Side-chain substitutions in a minibinder against a DUF559 protein

The target is a DUF559 domain-containing protein from an unclassified Actinobaculum, possibly just one domain of it. The site is a largely hydrophobic surface formed by several helices and their connecting loops, bordered by polar and charged residues. The binder has 64 residues and three helices.

Target sequence: MGRWASDAEQAVVTISSIMRQLIGTEPRQGHRVDGTLVRDDLQLKALLADILDGMGAKAGTIRARRRINLSSALCGSTGVSRLWWLLQLFGFPAPELQYPILTDTGLYFADFAWPEWRRIIELDRFDELEPSLTGDDVAEPLTRINSLRHQGWEVLHIRPQDLANHTRLVRRLQQFFPARAGVIPRLSRALL

Starting binder sequence: MTLAERYKAALRLLLRFLFGDDDDEDFWEDGAEAFVAAIRRRLGETLTDEEIDRILDRILAIGR

The two are predicted to dock like this:
């Protein structure tokens, strides 16, 4: 029971990490600004799908195609990959990944965005925040948040440790979307 | 190991996680060559050989 869920999650997170390494180990400014990173992610997935098509009737092809669709080089960290897996596992609306938002204080790339509802989820990196809670790093996150909210974005911050309690996480996520989105979280056992 | 061999190893690692168990593909060679050619062209457009080698090192470390 727990092994099946752990195997699928670990696989998707690992696949996303490999895809990110194949396209770029870190988002390059040019790649994010000109849309090249999104194009590259789609092209890599298409290449993998073509390889799967060429393999014929192999066992596990349905699982492999599912895992391609559950993975993305646009997941910038393991934590982002885990959260995206959970969003899909529980049937939340599909986000835009690495979504660019130009504000008066800078160009920001949201980890997850739903532009039709002006909702953003950001995965905070605690290991960077803990050592710098006394300095400029705290000021920059507040500037980012204020700029996004000034433009009408609702922002939810998720910490890596928040990913462990699925029941609490799913409730927070459901409450984050507007009622008109009709979000009814439901575990997709097919993804396990 | 040659660069081509390192790309093939990265593909095998990726396919292992896609299928969720051991890789037993006998005709992977043709698909692997197409994958290697496509990825090499893509990485070579913006990256040096040294940067590509570091990327492949990181990928192969995931499998260890």
């Amino acid at each position: 029971m727990g092994r099946w869920a752990s195997d699928a999650e670990q696989a998707v997170v690992t696949i996303s990490s490999i895809m990110r390494q194949l396209i770029g180990t870190e988002p390059r400014q040019g790649h994010r600004v000109d849309g090249t990173l999104v194009r590259d992610d789609l092209q890599l997935k298409a290449l993998l799908a073509d390889i799967l098509d060429g393999m014929g009737a192999k066992a596990g092809t349905i699982r492999a195609r599912r895992r391609i669709n559950l993975s993305s080089a646009l997941c910038g960290s393991t934590g982002v990959s885990r959260l995206w897996w959970l969003l899909q596992l529980f049937g939340f609306p599909a986000p835009e990944l690495q979504y660019p938002i130009l504000t008066d204080t800078g160009l920001y790339f949201a980890d997850f965005a739903w532009p039709e509802w002006r909702r953003i989820i950001e995965l905070d990196r605690f290991d960077e925040l803990e050592p710098s809670l006394t300095g400029d790093d705290v000021a920059e996150p507040l500037t980012r948040i204020n700029s996004l909210r000034h433009q009408g974005w609702e922002v939810l911050h998720i910490r890596p440790q928040d990913l462990a309690n699925h029941t609490r996480l799913v409730r927070r996520l459901q409450q984050f979307f507007p009622a008109r989105a009709g979000v009814i979280p439901r575990l997709s056992r097919a993804l396990l | 190991m040659t660069l081509a061999e390192r790309y093939k190893a990265a593909l095998r690692l990726l396919l292992r996680f896609l299928f969720g168990d051991d890789d037993d593909e006998d005709f992977w060679e043709d698909g692997a060559e197409a994958f290697v050619a496509a990825i090499r062209r893509r990485l070579g457009e913006t990256l040096t050989d040294e940067e590509i080698d570091r990327i492949l090192d990181r990928i192969l470390a995931i499998g260890r």

All structures and binding effects here are computed, and only experiments could confirm them. Each design is made from the best so far, called the current lead, and compared with it. The starting binder is the first lead, and substitutions always refer to the binder.

1. What does I39L/I59M do? It is predicted to impair binding. In the lead, binder I39 in helix 2 rests against target L47, and binder I59 in helix 3 against target I18, Q21 and L22. Both replacements stay hydrophobic but lose isoleucine's branch near the backbone, so shape may matter here. The complex cannot be modelled reliably, and neither substitution can be singled out.

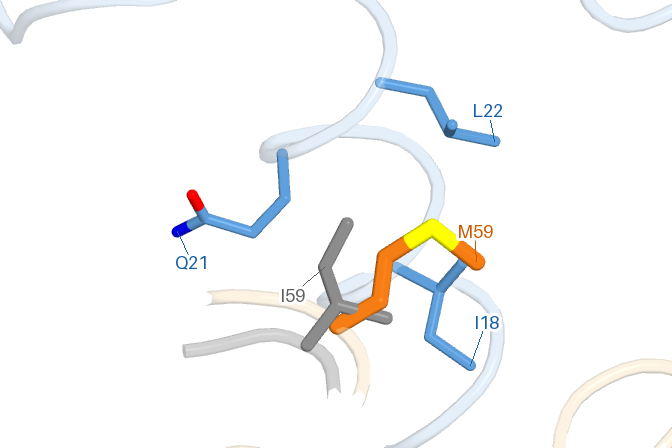
I59M beside target I18, Q21 and L22, with the old side chain gray, the new one orange and target residues blue. Dashes in these pictures mark polar contacts in a single prediction; the description keeps to bonds found in a majority of the models.

2. How does F19W/I55W fare? Predicted binding is much weaker. Binder F19, at the end of helix 1, nestles among target L52, M55, G60, T61 and A64, while binder I55 in helix 3 lies against target Q21. Tryptophan may be too bulky at one or both positions, although no dependable pose emerges to show a clash.

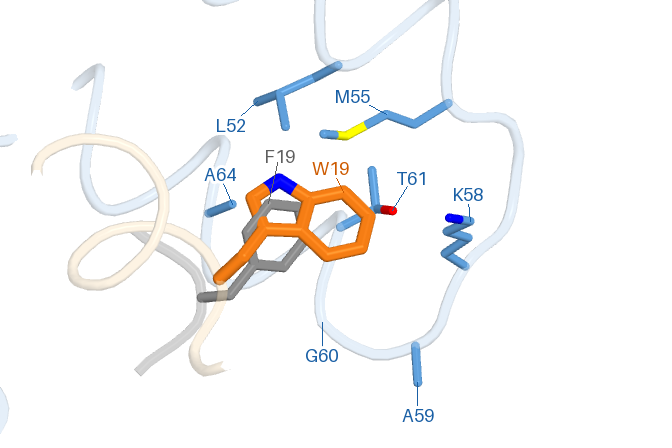
F19W with target L52, M55, K58, A59, G60, T61 and A64.

3. What happens with F19N/I59N at two of these positions? The design scores far below the lead, and its placement on the target is uncertain. Binder F19 and I59 each cover hydrophobic target side chains, including L52 and M55 for the first and I18 and L22 for the second. Asparagine probably covers them poorly, and its amide is costly to bury without hydrogen-bond partners.

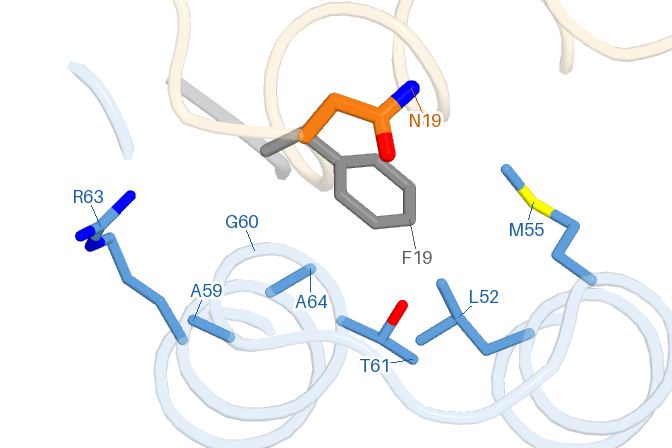
F19N with target L52, M55, A59, G60, T61, R63 and A64.

4. What is the effect of A38Y in helix 2? It gives a much better predicted binder and becomes the current lead. Alanine reaches only target L47. Tyrosine keeps that contact, extends across target Q43 and D40, and hydrogen-bonds to D40. A nonpolar ring with a polar tip seems well suited to this border between hydrophobic and polar surface. Elsewhere, binder L11 and L15 now meet target I51, while binder F35 loses it.

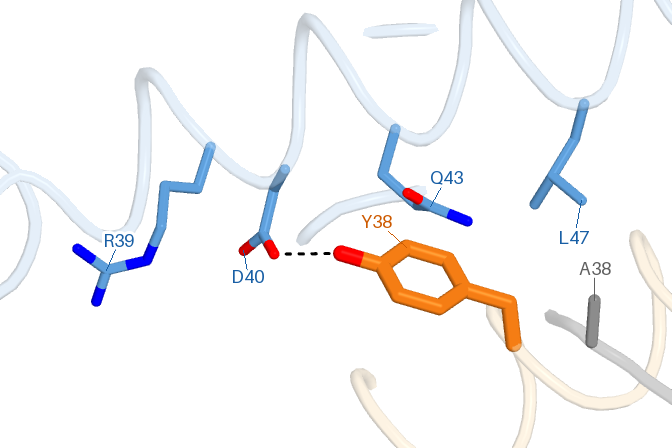
A38Y with target R39, D40, Q43 and L47.

5. How does A10W in helix 1 compare? It is expected to hurt binding greatly. Binder A10 only grazes target L22, which might suggest a gap to fill. Yet the tryptophan variant has no reliable pose. A light contact need not mean spare room, and the large ring may crowd the target or the binder's own helices.

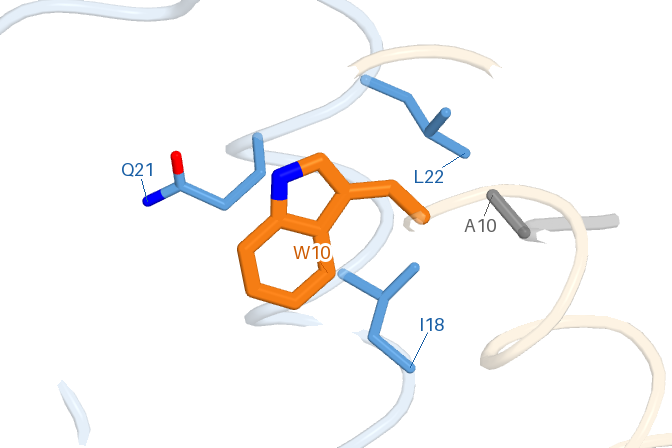
A10W with target I18, Q21 and L22.

6. What follows from A10P/A34V? Predicted binding is far weaker, with no trustworthy model of the complex. Binder A10 and A34 only brush target L22 and L47, respectively, so there is little direct contact to lose. Damage to the helices is a plausible cause: proline interrupts their backbone hydrogen bonding, and valine favors them less than alanine does.

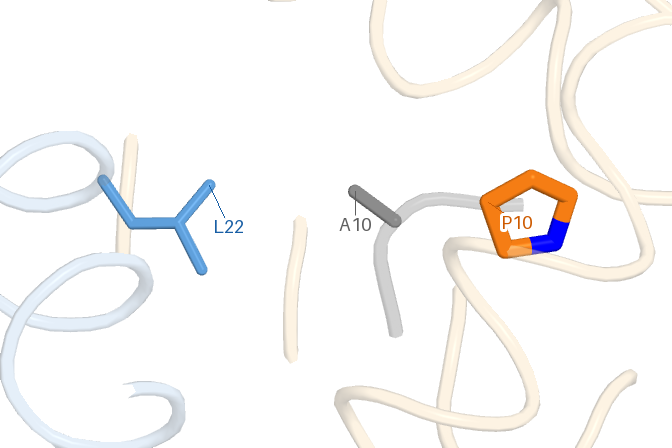
A10P near target L22, with the variant laid onto the earlier design's pose.

7. What does F17E in helix 1 change? This design is a poorer predicted binder. Binder F17 lies across target A11, T14 and I15. Glutamate retains T14, I15 and the backbone hydrogen bond to target R67, but loses A11. A carboxylate is probably a poor cover for this mostly nonpolar patch. Farther away, binder L43 leaves target L22, and binder R42 approaches the similarly charged target R28.

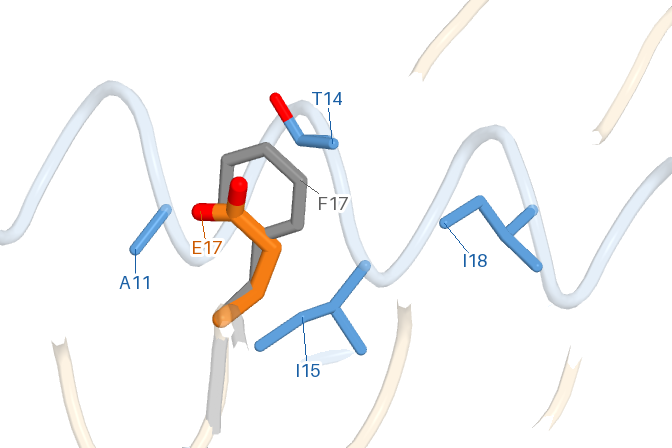
F17E with target A11, T14, I15 and I18.

8. How does G31V in helix 2 turn out? It scores far below the lead. Binder G31 makes only glancing contact with target I51, and the valine variant cannot be placed with confidence. Having no side chain may be what lets this part of the helix sit close to the target, where a branched residue could get in the way.

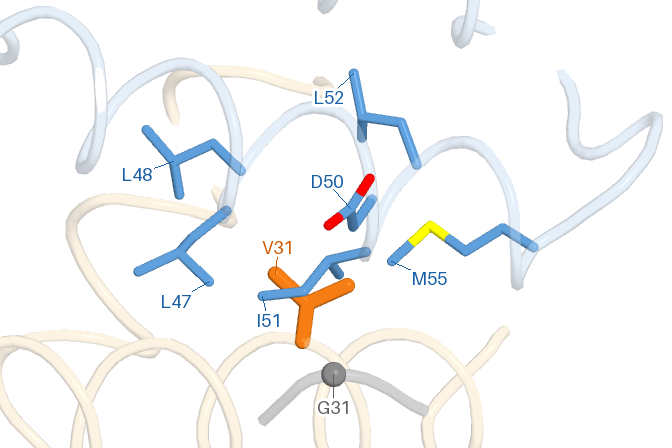
G31V, laid onto the earlier design's pose, with target L47, L48, D50, I51, L52 and M55.

9. What about G20E/R58H? The pair is predicted to impair binding severely. In the loop after helix 1, binder G20 scarcely meets target R67, whereas glutamate forms a salt bridge with it but also sits near negatively charged target D7. In helix 3, histidine rests on target Q21 without the hydrogen bond that binder R58 makes. Charge repulsion, the missing bond or the loss of glycine's flexibility could each outweigh the new salt bridge.

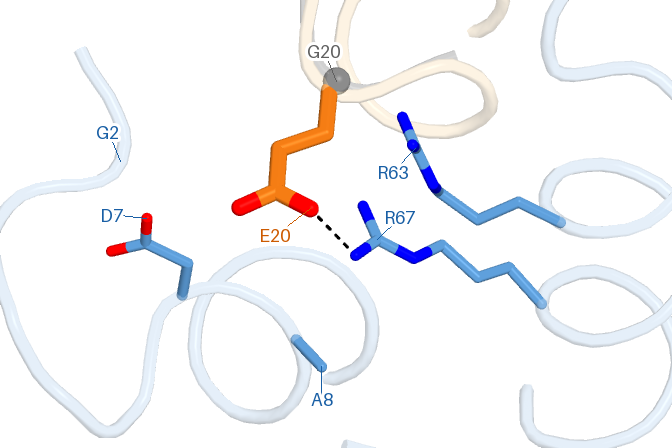
G20E with target G2, D7, A8, R63 and R67.

10. Where does A10P/Y38L leave the design? It is a far poorer predicted binder, with no settled pose. Leucine cannot supply the hydrogen bond from binder Y38 to target D40, and it has less reach toward target Q43. However, A10P may disrupt helix 1, as suspected in design 6, so this result does not isolate the value of the tyrosine.

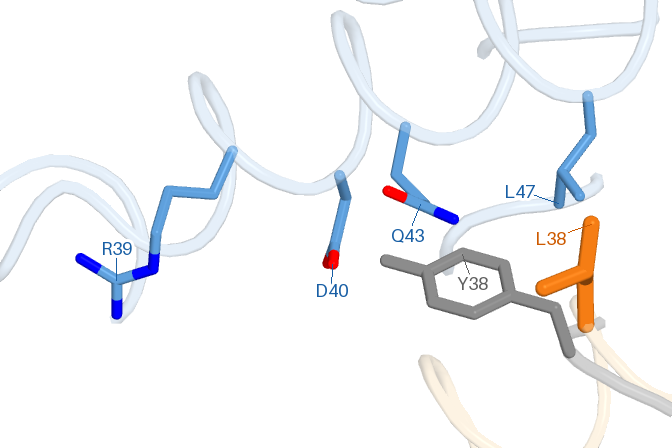
Y38L, laid onto the earlier design's pose, with target R39, D40, Q43 and L47.

11. What comes of F17E/D30S? Predicted binding is much weaker. Binder E17 again misses target A11, and binder L15 loses target I51, although binder D24 gains a salt bridge to target K58. The drop is larger than for F17E alone on the same lead, which hints at a cost from D30S. Neither aspartate nor serine at this helix 2 position steadily touches the target, so direct contacts do not explain the difference.

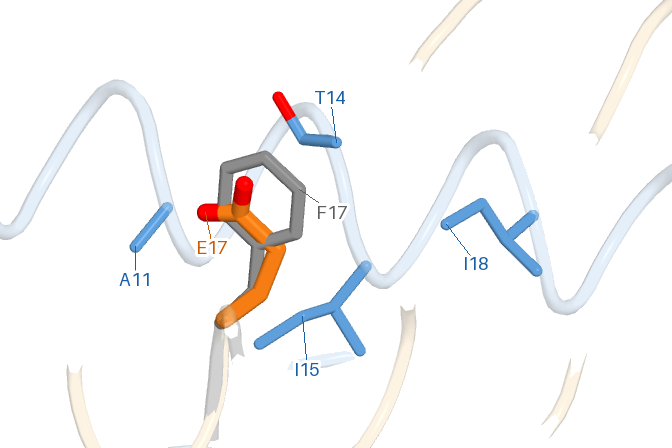
F17E, from the design also carrying D30S, with target A11, T14, I15 and I18.

12. How does F19Y/I55V perform? It is predicted to improve binding and becomes the current lead, retaining A38Y. Tyrosine keeps the phenylalanine's contacts with target L52, M55, K58, G60, T61 and A64, plus its backbone hydrogen bond to target R63. Valine still rests on target Q21, and binder F35 regains target I51. These modest changes in size may let the helices settle better, but the contacts do not reveal which substitution is responsible.

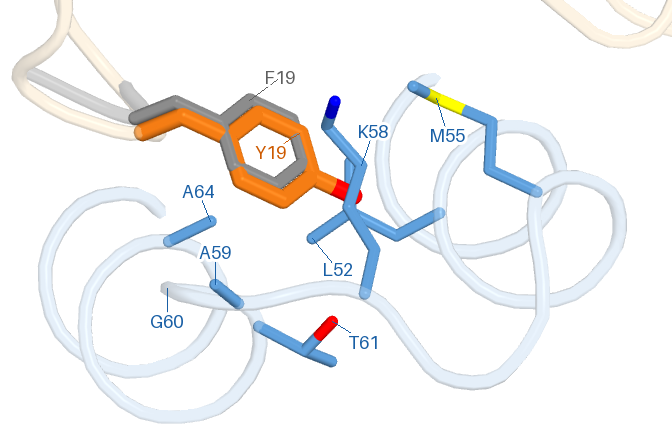
F19Y with target L52, M55, K58, A59, G60, T61 and A64.

13. What is the result of F17S/L18A in helix 1? The design scores below the lead. Serine loses target A11 and the backbone hydrogen bond to target R67, a bond now made by binder A18. Alanine keeps target A64 and I68 but no longer reaches target I15, and binder Y19 slips off target L52. Despite some new contacts nearby, the smaller side chains probably leave this hydrophobic region less well filled.

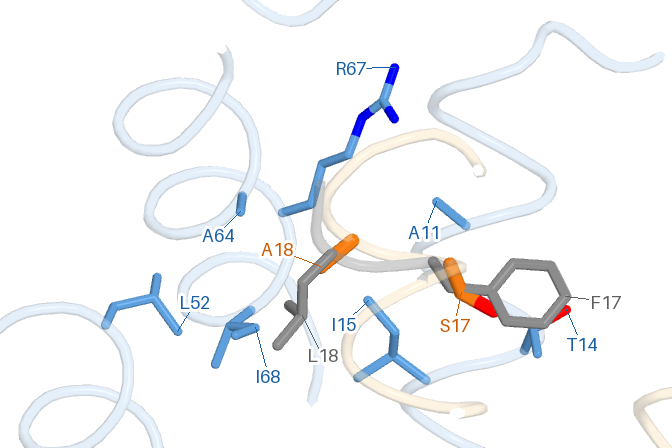
L18A and F17S with target A11, T14, I15, L52, A64, R67 and I68.

14. How is binding affected by L14E/Y19W? It is predicted to be far weaker, and no reliable arrangement of the complex appears. Binder L14 sits against target I15 and I18, where glutamate would put a charge on hydrophobic surface. Tryptophan may overfill the space that binder Y19 occupies beside target L52 and M55. That fits design 2, though neither design tests tryptophan alone.

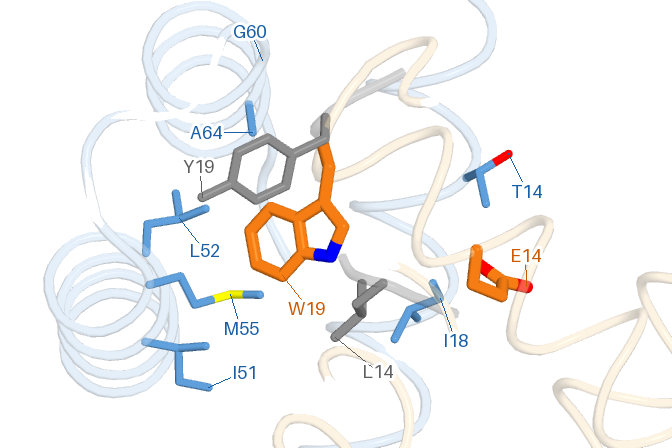
Y19W and L14E with target T14, I18, I51, L52, M55, G60 and A64.

15. What does F17E do on the lead that now includes F19Y/I55V? It is expected to hurt binding substantially. As before, glutamate keeps target T14, I15 and the backbone bond to R67 while giving up A11. Binder F35 also loses target I51. The penalty is larger than in design 7, suggesting that its size depends on the surrounding sequence, but both results favor the nonpolar ring.

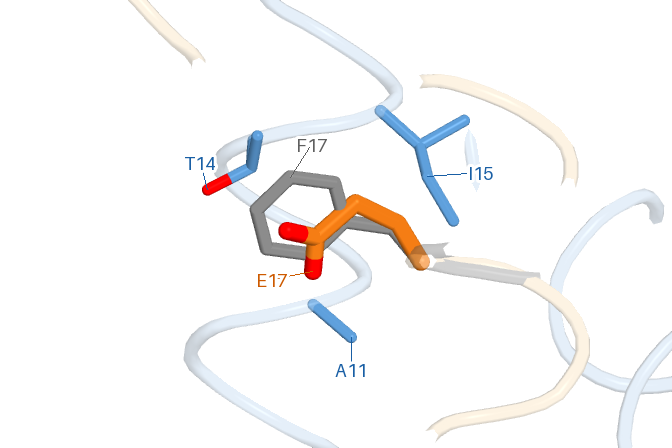
F17E with target A11, T14 and I15.

16. What difference does D23P/F27E make? The design scores above the current lead and replaces it. In the loop, binder D23 has no lasting target contact, whereas proline rests on target M55 and may stiffen the backbone. In helix 2, binder F27 by now only skims target I51 and M55, while glutamate lies against M55 and forms a salt bridge with target K58. Binder W28 shifts from target D50 and G54 onto M55. Either substitution, or both, could supply the gain.

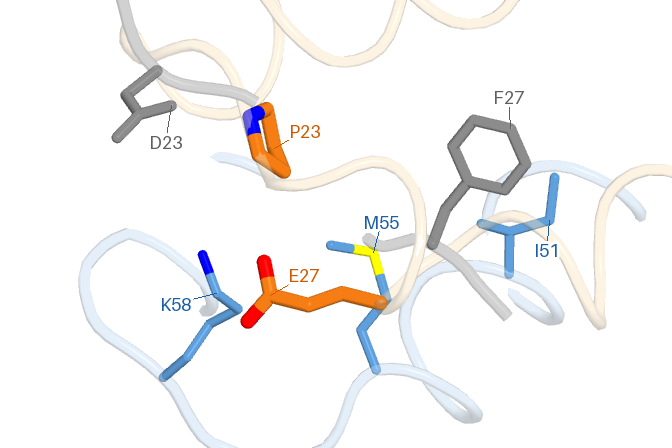
F27E and D23P with target I51, M55 and K58.

17. How does F17N/A34S measure up? Predicted binding is weaker. Asparagine preserves the contacts of binder F17 with target A11, T14, I15 and R67, and serine, like binder A34, only brushes target L47. Elsewhere, binder L18 loses target L48 and binder E27 loses target M55. A polar amide may cover the patch around target I15 less favorably than a ring even when it touches the same residues, though A34S could also contribute.

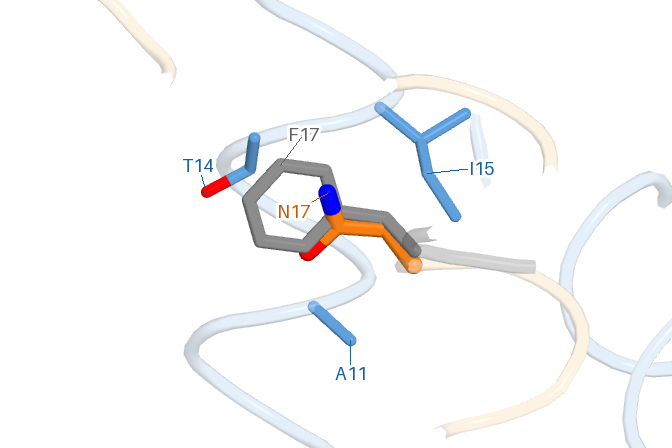
F17N with target A11, T14 and I15.

18. What happens on introducing F35L/R58E? This is a much poorer predicted binder. In helix 2, leucine keeps the contacts of binder F35 with target L44, L48 and I51 and adds L47, but binder L18 and I39 lose target L48 and L44, respectively. Glutamate barely reaches target Q21, to which binder R58 hydrogen-bonds. That bond also disappears in design 9, so it may matter, but looser hydrophobic packing is another possible cause.

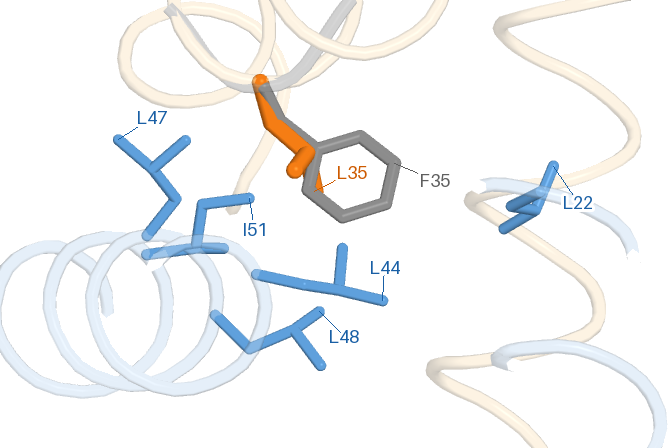
F35L with target L22, L44, L47, L48 and I51.

The best design overall is design 16, carrying F19Y/D23P/F27E/A38Y/I55V. It is a far better predicted binder than the starting sequence, and its interface is modelled with confidence.

Final binder sequence: MTLAERYKAALRLLLRFLYGDDPDEDEWEDGAEAFVAYIRRRLGETLTDEEIDRVLDRILAIGR

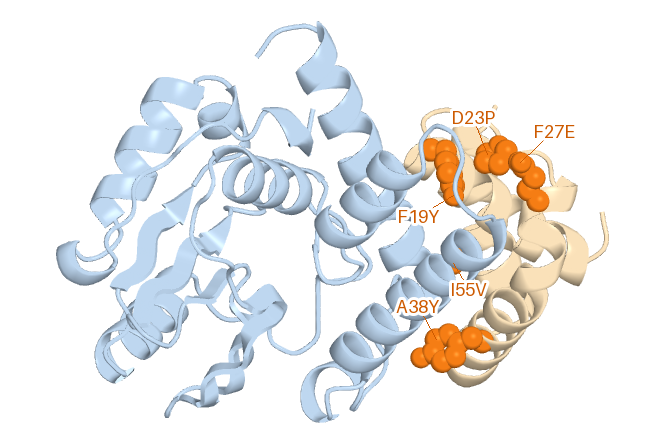
The whole final complex, with the target pale blue, the binder pale orange and side chains that differ from the start as orange spheres.

For this target, the predictions favor a well-fitted hydrophobic center. Binder L14, F17 and L18 surround target I15, binder F35 covers target L44, L48 and I51, and binder I59 covers target I18 and L22. The evidence for a nonpolar side chain is clearest at binder position 17, where phenylalanine is preferred. Binder position 19, beside target L52 and M55, appears to suit tyrosine or phenylalanine.

Around that center, the predictions favor polar groups with a matching partner. Binder Y38, which spans target L47 and D40, is the only substitution shown to bring a predicted gain by itself. Binder R42 also pairs with target D40, binder R58 with target Q21, and binder E27 with target K58. Binder P23 against target M55 and the compact binder V55 against target Q21 belong to the favored design too, although each is tested only as part of a pair.

The predictions argue against enlarging binder A10 or G31 and against placing charged or small polar residues on the hydrophobic center. Less certainly, because these changes come in pairs, they disfavor proline within helix 1, tryptophan at binder position 19 or 55, and giving up the hydrogen bond to target Q21.